Minibinder mutations against a Lachnobacterium bovis carboxylesterase

The site on pimeloyl-ACP methyl ester carboxylesterase from Lachnobacterium bovis is largely helical and greasy, with lysines, threonines and a glutamate scattered among leucines, isoleucines and phenylalanines. A binder has to cover the hydrocarbon while leaving those polar groups with water or a partner. All structures and outcomes here are computed rather than measured, so the binding effects may be mistaken.

Target sequence: MKNFTKKLLFFTTLSIVTMEGYNKYISYKSKEDLKDSSVNGDYYDYKYGNIYYKKRGHGSPLLLIHDLNPMASSKEWDKLSVLLEKNHTVYTIDLLGCGLSDKPNLTYTTYFYVQLINSFIKNVIKEETTVVASHLSNTVVTMANQMEPDLFTKLFLINPISPDCTRGDINFIEKLKKKLINTPILGTFIYNITFSKKNILNVFKEGYFYDFTKIDQSLLNTYHANSHIDNSAGKYLYSSMISNYLDVNLNNAYENIQTETTIISSRNNFASNEEFNTIANKNDQIDVITISNCKLMPHLENPIKISKLINK

Starting binder, 72 residues: MRDYDDEDYNLEEELAKADPGFRRLLRAFLRIIVERNGGPNLSDEEIVRRFMEELDVSERQARQMLEILRAS

The predicted pose of the binder on its target:
């Protein structure tokens, strides 16, 4: 039995009343945990919904784009932004479906996010911009650059996923799984358990942090609340991700980048560093810098080191 | 946006290719959809309509889902 199906079968015996009660409690708790979070931001009125962003500092523009994940938000960049705002106008965005941005019930694709990022640069920033992205959002930024390279001054790509992302097809069963997660009550309940605080802590320990002493309880609480705000509407991005709608192959895009690009790769991360070194040998615009004693999120774990790389 | 090819799939054939437990998981979701929409007061035709609307599936697929729900 596959792990996804096995885990979900465990929860199918609960009553509607129990599941509704838990879902309402999680929604209430998340709203309370985030009630002070929006005070220093603004909204971009995008065609698919309002996009929360923060702008701070003065100087050349930087756009920092969090990992493409329902639990992620501009919070990912708070420590780094404090360091960078001294020399830059720093923009941090909550992608659609995440954080304090709207979370419409639609199918989220990589191309959908490409349009959002390029629109934000053109209509909010309004000048050539250096972009910093992490993990899966590197896919979005690489494609956005390929489509409209003149919007970008330089790219910093933190721990990108493999450019040859061989994944499952979008077959009928995968599409049905997406539709099931999108249903109220049981779909929401399964999402809420998947993004429980315990499971998020496991992601921090297994994936994000090399040094567990860097795990901040406030960060964990914020990631949990972000996953569940807006009655867990982050499930619409989640369901698109688990049904392969965000899967792309980027080998040609990376080989053809014309924008100066720095890939920051963590030595202690499971990522495919060898693939990016091969690509960098084929493309003079790409430089790969490997750092030690960090995992997936070095900008959370060692923001000073990352700020020096960006300001260099 | 609906994927137009999904309307032609036979649900039973696709379930045979899936994890053995997925049929039981699907039944649980179908039961919740019926229960939240009126339960025993719904006619079969209303259940089919609800499955089509909430799951964005064809009428044939929705009727096959009703058979899955009834088989328990």
């Amino acid at each position: 039995m596959k792990n996804f199906t096995k885990k979900l079968l465990f929860f199918t015996t609960l009553s509607i009343v129990t599941m509704e009660g838990y879902n309402k409690y999680i929604s209430y708790k998340s709203k309370e945990d985030l009630k002070d979070s929006s005070v220093n931001g603004d909204y971009y009125d995008y065609k698919y919904g309002n996009i929360y962003y923060k702008k701070r500092g003065h100087g050349s523009p930087l756009l920092l784009i969090h990992d493409l994940n329902p639990m992620a938000s501009s919070k990912e960049w708070d420590k780094l932004s404090v360091l960078l705002e001294k020399n830059h106008t720093v923009y941090t965005i909550d992608l659609l479906g995440c954080g304090l941005s709207d979370k419409p019930n639609l199918t989220y694709t990589t191309y959908f996010y490409v349009q959002l990022i390029n629109s934000f640069i053109k209509n909010v920033i309004k000048e050539e911009t250096t972009v910093v992205a992490s993990h899966l959002s590197n896919t979005v930024v690489t494609m956005a650059n390929q489509m409209e390279p003149d919007l970008f001054t330089k790219l910093f790509l933190i721990n990108p996923i493999s450019p040859d992302c061989t994944r499952g097809d979008i077959n009928f069963i995968e599409k049905l799984k997406k539709k099931l997660i999108n249903t109220p009550i049981l779909g929401t309940f399964i999402y809420n358990i998947t993004f429980s605080k315990k499971n998020i802590l496991n992601v921090f320990k297994e994936g994000y942090f090399y040094d567990f002493t860097k795990i901040d309880q406030s960060l964990l609480n914020t990631y949990h609340a972000n996953s569940h705000i807006d009655n867990s509407a982050g499930k619409y991005l989640y369901s698109s991700m688990i049904s392969n709608y965000l899967d792309v192959n980027l080998n040609n895009a990376y080989e053809n980048i014309q924008t100066e690009t720095t890939i920051i790769s963590s030595r202690n991360n499971f990522a495919s560093n060898e693939e990016f070194n091969t690509i960098a040998n084929k493309n003079d615009q790409i430089d790969v810098i490997t750092i030690s004693n960090c995992k997936l999120m070095p900008h959370l774990e060692n923001p000073i080191k990352i700020s020096k790389l960006i300001n260099k | 946006m609906r994927d137009y090819d999904d309307e032609d799939y036979n649900l039973e054939e696709e379930l045979a290719k899936a994890d053995p437990g997925f049929r039981r998981l699907l039944r649980a979701f179908l039961r919740i959809i019926v229960e939240r929409n009126g339960g025993p007061n719904l006619s079969d035709e209303e259940i089919v309509r609800r499955f089509m609307e909430e799951l964005d599936v064809s009428e044939r697929q929705a009727r096959q889902m009703l058979e899955i729900l009834r088989a328990s």

The binder's second helix runs across the site, meeting target Leu8, Thr12 and Ile16 as well as the stretch from Ile173 to Ile190. Its first helix and nearby loops gather around target Phe172. Each mutant is compared with the parent, the best design up to that point.

1. Binder Tyr9 to Phe. The tyrosine sits in a loop, against target Phe172. The modelled interaction gets stronger, and this mutant becomes the parent. Phe9 keeps the ring contact, and shedding the hydroxyl may suit so nonpolar a partner. Elsewhere, binder Asp56 gains a salt bridge to target Lys179, while backbone hydrogen bonds to that lysine and the salt bridge from binder Asp3 to target Lys175 disappear.

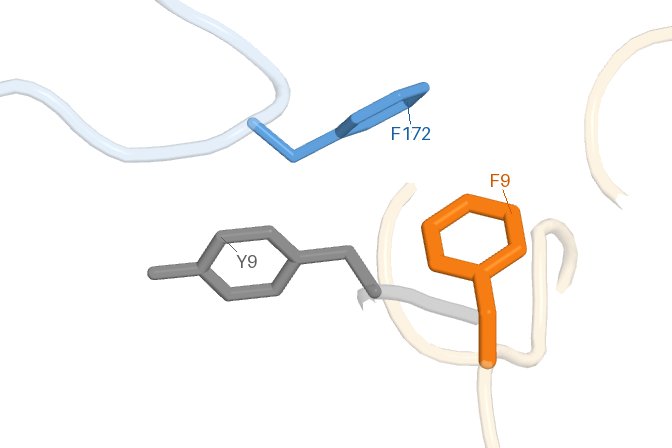
Tyr9 to Phe beside target Phe172, with the old binder laid onto the new pose, the old side chain gray, the new one orange and target residues blue. Here and below, any dashes link polar atoms that lie close in one sampled model; a bond that most other predictions lack is treated as absent in the text.

2. Binder Phe29 to Ile. This ring in the second helix covers target Leu180, Leu186, Gly187 and Ile190. The result is a weaker modelled interaction, so Phe29 stays. The pose shifts, and isoleucine meets target Leu180, Thr183 and Leu186. It probably gives up the ring's reach while offering nothing to the threonine hydroxyl.

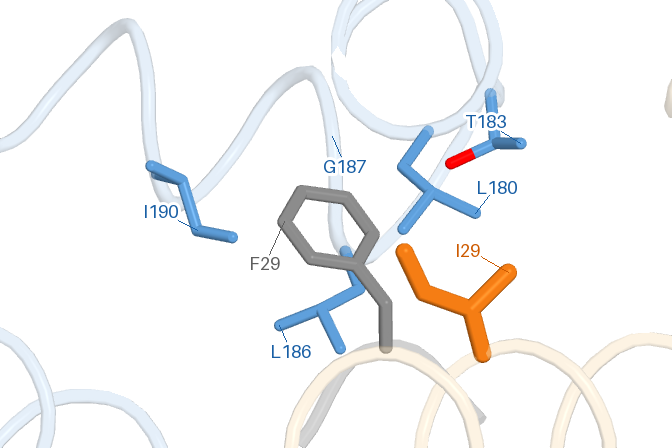
Phe29 to Ile, with target Leu180, Thr183, Leu186, Gly187 and Ile190.

3. Binder Leu11 to Ser. From the first helix, the leucine leans on target Phe172. The modelled interaction weakens and the parent stands. Serine still touches the ring, but binder Phe9 and Glu14 lose it, and Ala18 leaves target Ile173. Leucine's bulk seems to hold this cluster together.

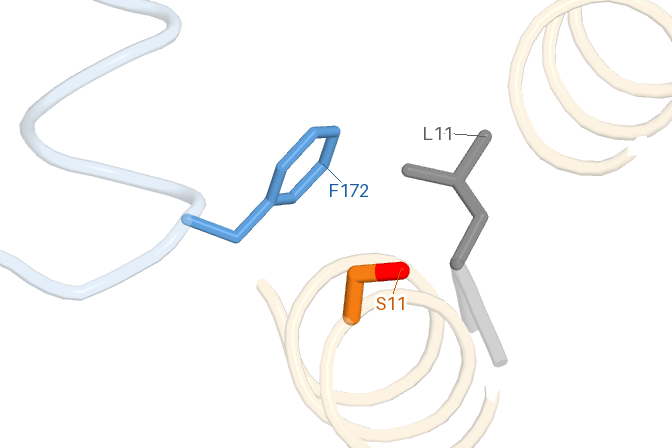
Leu11 to Ser near target Phe172, with the old binder laid onto the new pose.

4. Binder Phe9 to Leu and Arg24 to Leu. Phe9 rests on target Phe172, while Arg24, in the second helix, has no lasting target contact. The modelled interaction becomes much weaker, and both are dropped. The binder's new Leu9 still meets Phe172, and Leu24 reaches the target's Leu9. The loss of ring-to-ring packing could matter, as could that of the Asp56 salt bridge, but the mutations cannot be judged separately.

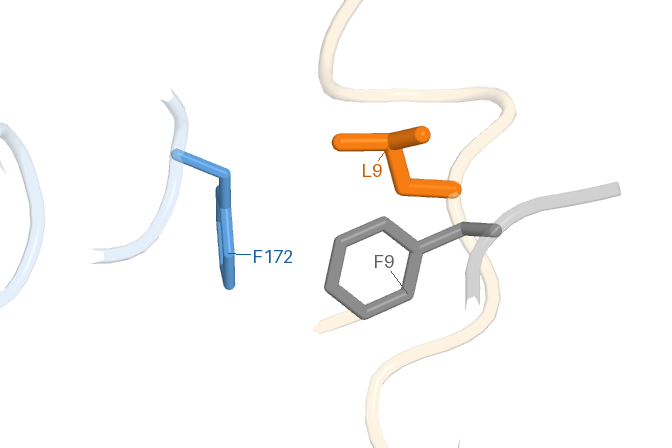
Phe9 to Leu against target Phe172.

5. Binder Glu35 to Val. The glutamate, in the second helix, only grazes target Ile16. A stronger modelled interaction makes this the new parent. Valine nestles against target Phe4, Leu9, Thr12 and Ile16, and binder Arg31 and Val34 gain contacts on the same target helix. Replacing a carboxylate with compact hydrocarbon probably lets these surfaces close without stripping water from a charge.

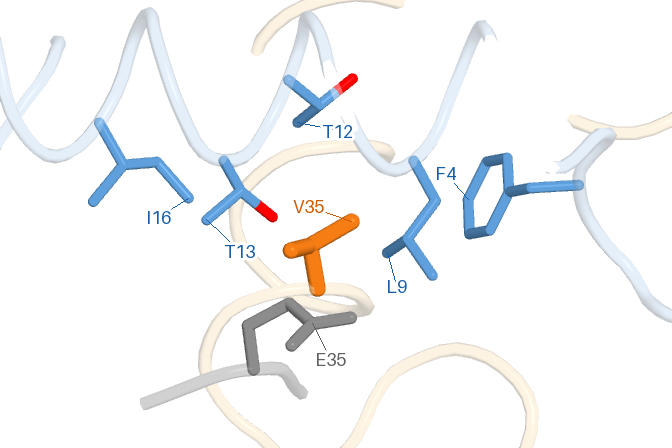
Glu35 to Val among target Phe4, Leu9, Thr12, Thr13 and Ile16.

6. Binder Phe29 to Met and Pro40 to Ala. Phe29 spans target Leu180, Leu186, Gly187 and Ile190, and the loop proline lies on target Leu9. Together they weaken the modelled interaction, and neither is kept. Methionine reaches only target Leu180 and Thr183, alanine hardly meets Leu9, and binder Arg31 and Val35 lose target Phe4. Thinner packing at either position could be responsible.

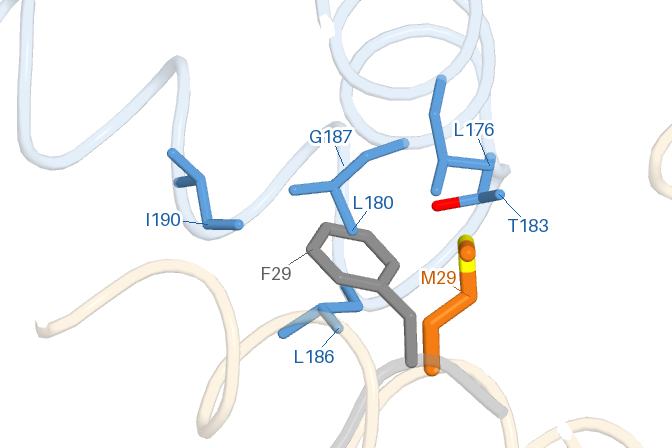
Phe29 to Met, with target Leu176, Leu180, Thr183, Leu186, Gly187 and Ile190.

7. Binder Ile47 to Val. This third-helix residue brushes target Asn3. The modelled interaction is essentially unchanged, and the parent keeps Ile47. Valine touches target Met1, which also gains a backbone hydrogen bond with binder Leu42. Chain ends are often mobile, which may be why these contacts add so little.

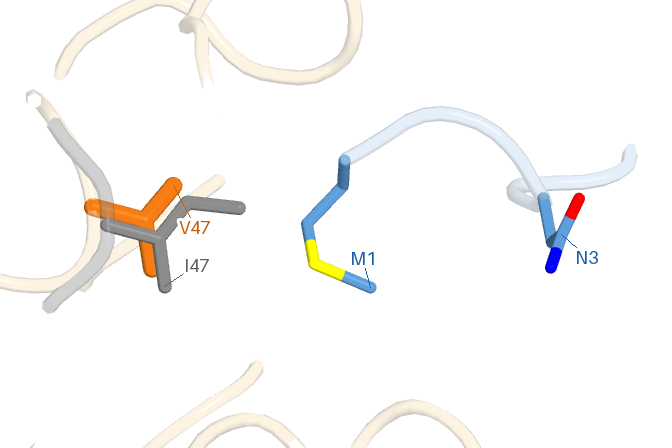
Ile47 to Val near target Met1 and Asn3.

8. Binder Met1 to Glu. The binder's first residue has no stable contact with the target. The modelled interaction holds level, so Met1 remains. Glutamate finds no partner either, and its charge presumably stays in water.

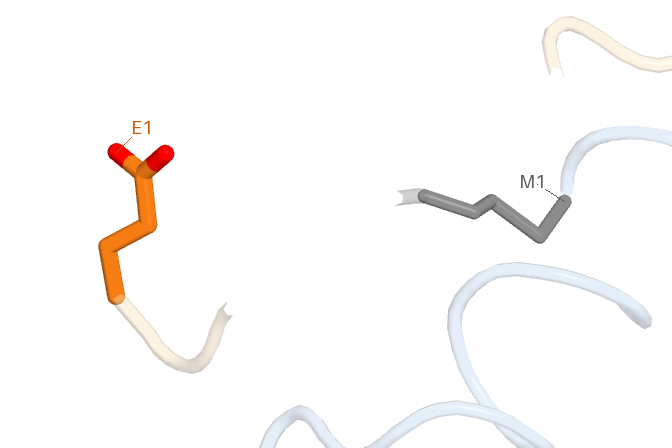
Met1 to Glu, with the old binder laid onto the new pose and no target residue close enough to draw.

9. Binder Phe29 to Gln and Val34 to Tyr. Both lie in the second helix, Phe29 over the patch around target Leu180 and Leu186, and Val34 against target Phe4. The modelled interaction strengthens, and both mutations pass into the parent. Glutamine lies against target Leu180 and hydrogen-bonds to Thr183, while tyrosine just skims target Leu9. Binder Arg36 gains packing on target Ile16 and Ile185 and a salt bridge to Glu20. The polar pairings may outweigh the lost ring, though the credit belongs to the two mutations jointly.

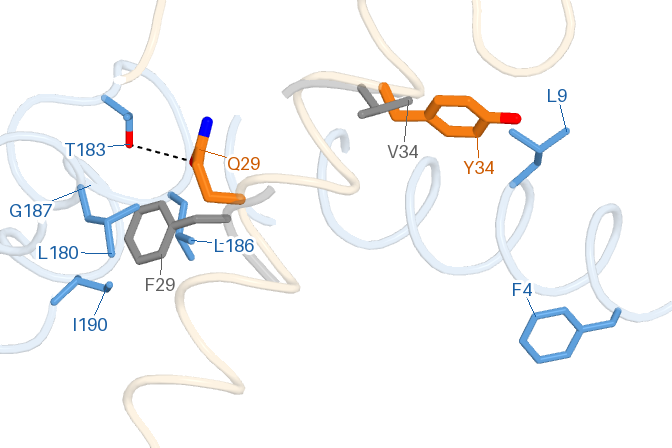
Phe29 to Gln and Val34 to Tyr, with target Phe4, Leu9, Leu180, Thr183 and Leu186 among the residues drawn.

10. Binder Leu11 to Phe and Met65 to Val. Leu11 touches target Phe172, and Met65 reaches from the fourth helix to target Leu176. The modelled interaction weakens sharply, leaving the parent in place. Phe11 still meets Phe172, but Val65 has no persistent contact, binder Gln61 loses Phe172 and Glu14 loses target Ile173. The ring may crowd its neighbours, the valine may be too short, or both.

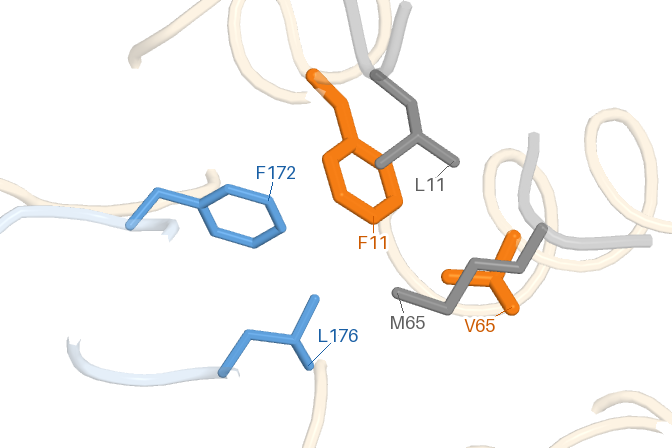
Leu11 to Phe and Met65 to Val, with target Phe172 and Leu176.

11. Binder Leu55 to Asp. This third-helix leucine lightly touches target Leu176, Lys179 and Leu180. A far weaker modelled interaction follows, and Leu55 is retained. The mutant cannot be placed reliably on the target, so its contacts are unknown. A charge beside two leucines may be costly, or Leu55 may support the binder's own fold.

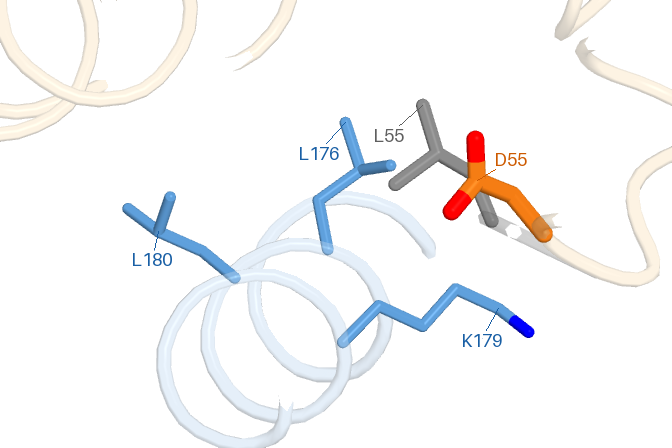
Leu55 to Asp, with target Leu176, Lys179 and Leu180.

12. Binder Ala18 to Phe. The alanine sits in a loop against target Ile173. The modelled interaction gets weaker, and the mutation is set aside. The ring touches the same isoleucine and gains no other partner, while binder Glu14 loses target Phe172. The extra bulk may nudge the first helix out of place.

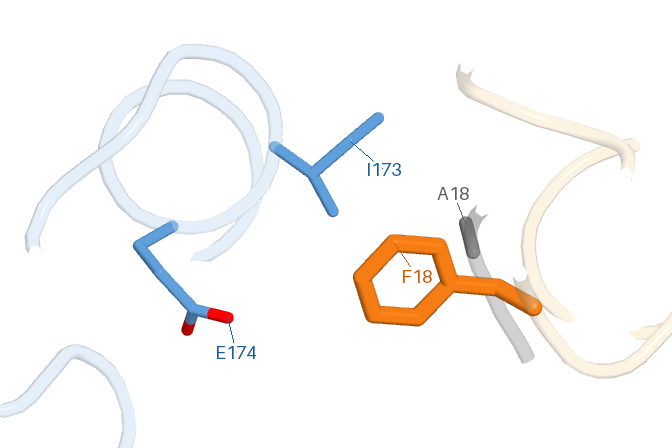
Ala18 to Phe beside target Ile173 and Glu174.

13. Binder Tyr34 to Lys and Leu55 to Ile. Tyr34 skims target Leu9, and Leu55 borders target Leu176, Lys179 and Leu180. The pair leaves the modelled interaction much weaker and is discarded. Again no dependable pose emerges. Position 55 may need leucine's shape as well as its greasiness, but the lysine could also be responsible.

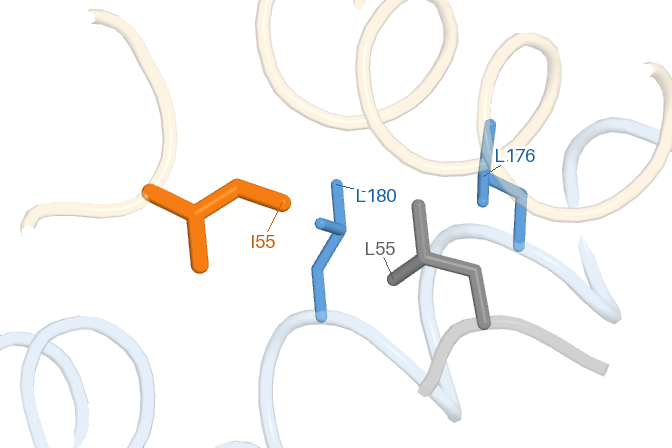
Leu55 to Ile near target Leu176 and Leu180, with the mutant laid onto the earlier design's pose.

14. Binder Arg24 to Glu. The arginine has no regular partner on the target. Little changes in the modelled interaction, and Arg24 stays. Glutamate is equally unengaged, suggesting an exposed position that accepts either charge. Nearby, binder Tyr34 gains target Leu8 as Val35 loses Ile16.

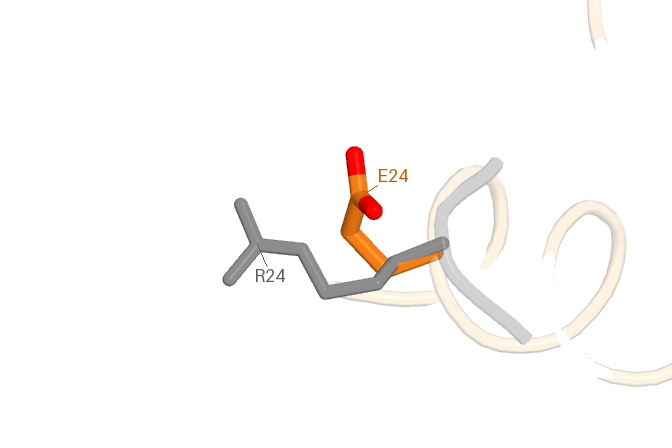
Arg24 to Glu, with no target residue near enough to be drawn.

15. Binder Gln29 to Met. The glutamine contacts target Leu180 and hydrogen-bonds to Thr183. The modelled interaction comes out weaker, so the parent keeps Gln29. Methionine touches both residues but loses the hydrogen bond, and binder Arg36 parts from target Ile16 and Glu20. Since the two side chains are similar in size, this single mutation suggests that the amide matters.

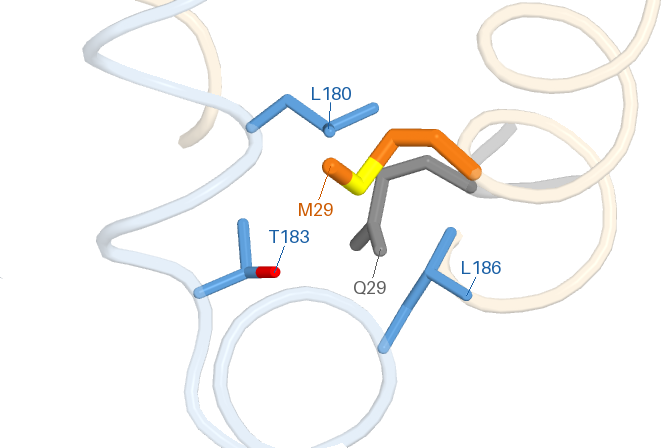
Gln29 to Met, with target Leu180, Thr183 and Leu186.

16. Binder Arg31 to Asp and Tyr34 to Phe. In the second helix, Arg31 lies on target Leu8 and Tyr34 grazes target Leu9. The modelled interaction is about as strong as before, and neither is adopted. Both new residues touch Leu8, while binder Val35 loses target Ile16. Neither the positive charge nor the hydroxyl appears essential, though opposing effects could cancel.

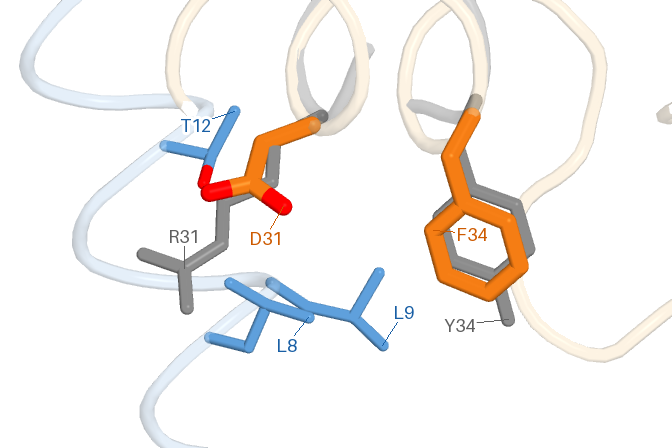
Arg31 to Asp and Tyr34 to Phe, with target Leu8, Leu9 and Thr12.

17. Binder Phe22 to Leu. This second-helix ring contacts target Ile173, Leu176, Lys177 and Leu180. There is no clear change in the modelled interaction, and Phe22 is kept. Leucine loses Leu180 but holds the others, which is apparently enough, even as binder Glu14 slips off target Ile173 and Met65 off Leu176.

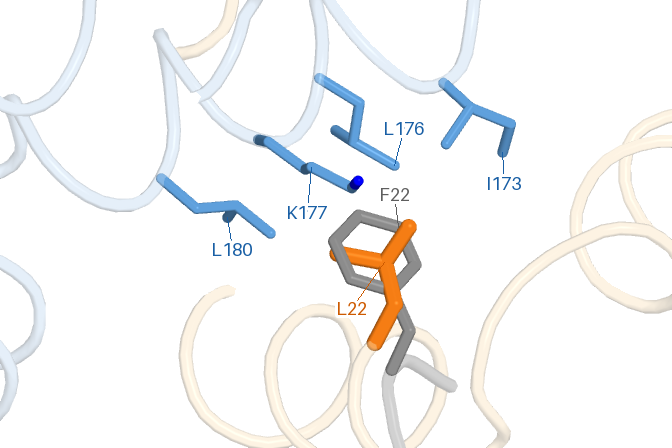
Phe22 to Leu among target Ile173, Leu176, Lys177 and Leu180.

The best design is mutant 9, carrying Tyr9 to Phe, Phe29 to Gln, Val34 to Tyr and Glu35 to Val. Its interface is confidently predicted, and its modelled interaction is far stronger than that of the starting binder.

Final sequence: MRDYDDEDFNLEEELAKADPGFRRLLRAQLRIIYVRNGGPNLSDEEIVRRFMEELDVSERQARQMLEILRAS

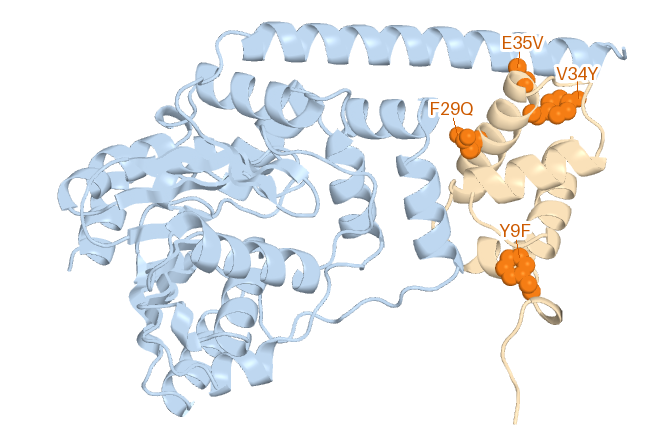
The whole final complex, with the target pale blue, the binder pale orange and side chains that differ from the start as orange spheres.

The predictions favor nonpolar cover at both ends of the site. Around target Phe172 and Ile173, that means Phe at binder position 9, Leu at 11 and a small residue at 18. Against target Leu9, Thr12 and Ile16, it means a compact hydrophobe such as Val at 35. Between them, Phe or Leu at 22 covers target Leu176, supported in the best design by binder Leu26 and Met65.

They also favor polar groups that have partners, most clearly binder Gln29 with target Thr183. The salt bridges from binder Arg36 to target Glu20 and from Asp56 to Lys179 accompany improvements but are not tested directly. Binder positions 1 and 24 appear to tolerate a change in charge.

The substitutions to avoid, by these predictions, are Ser at binder position 11, a bulky ring at 18, Ile or Met at 29 and a carboxylate at 35 or 55. Leu55 is best left alone, since both mutants that replace it lose a reliable pose despite its light contact with the target.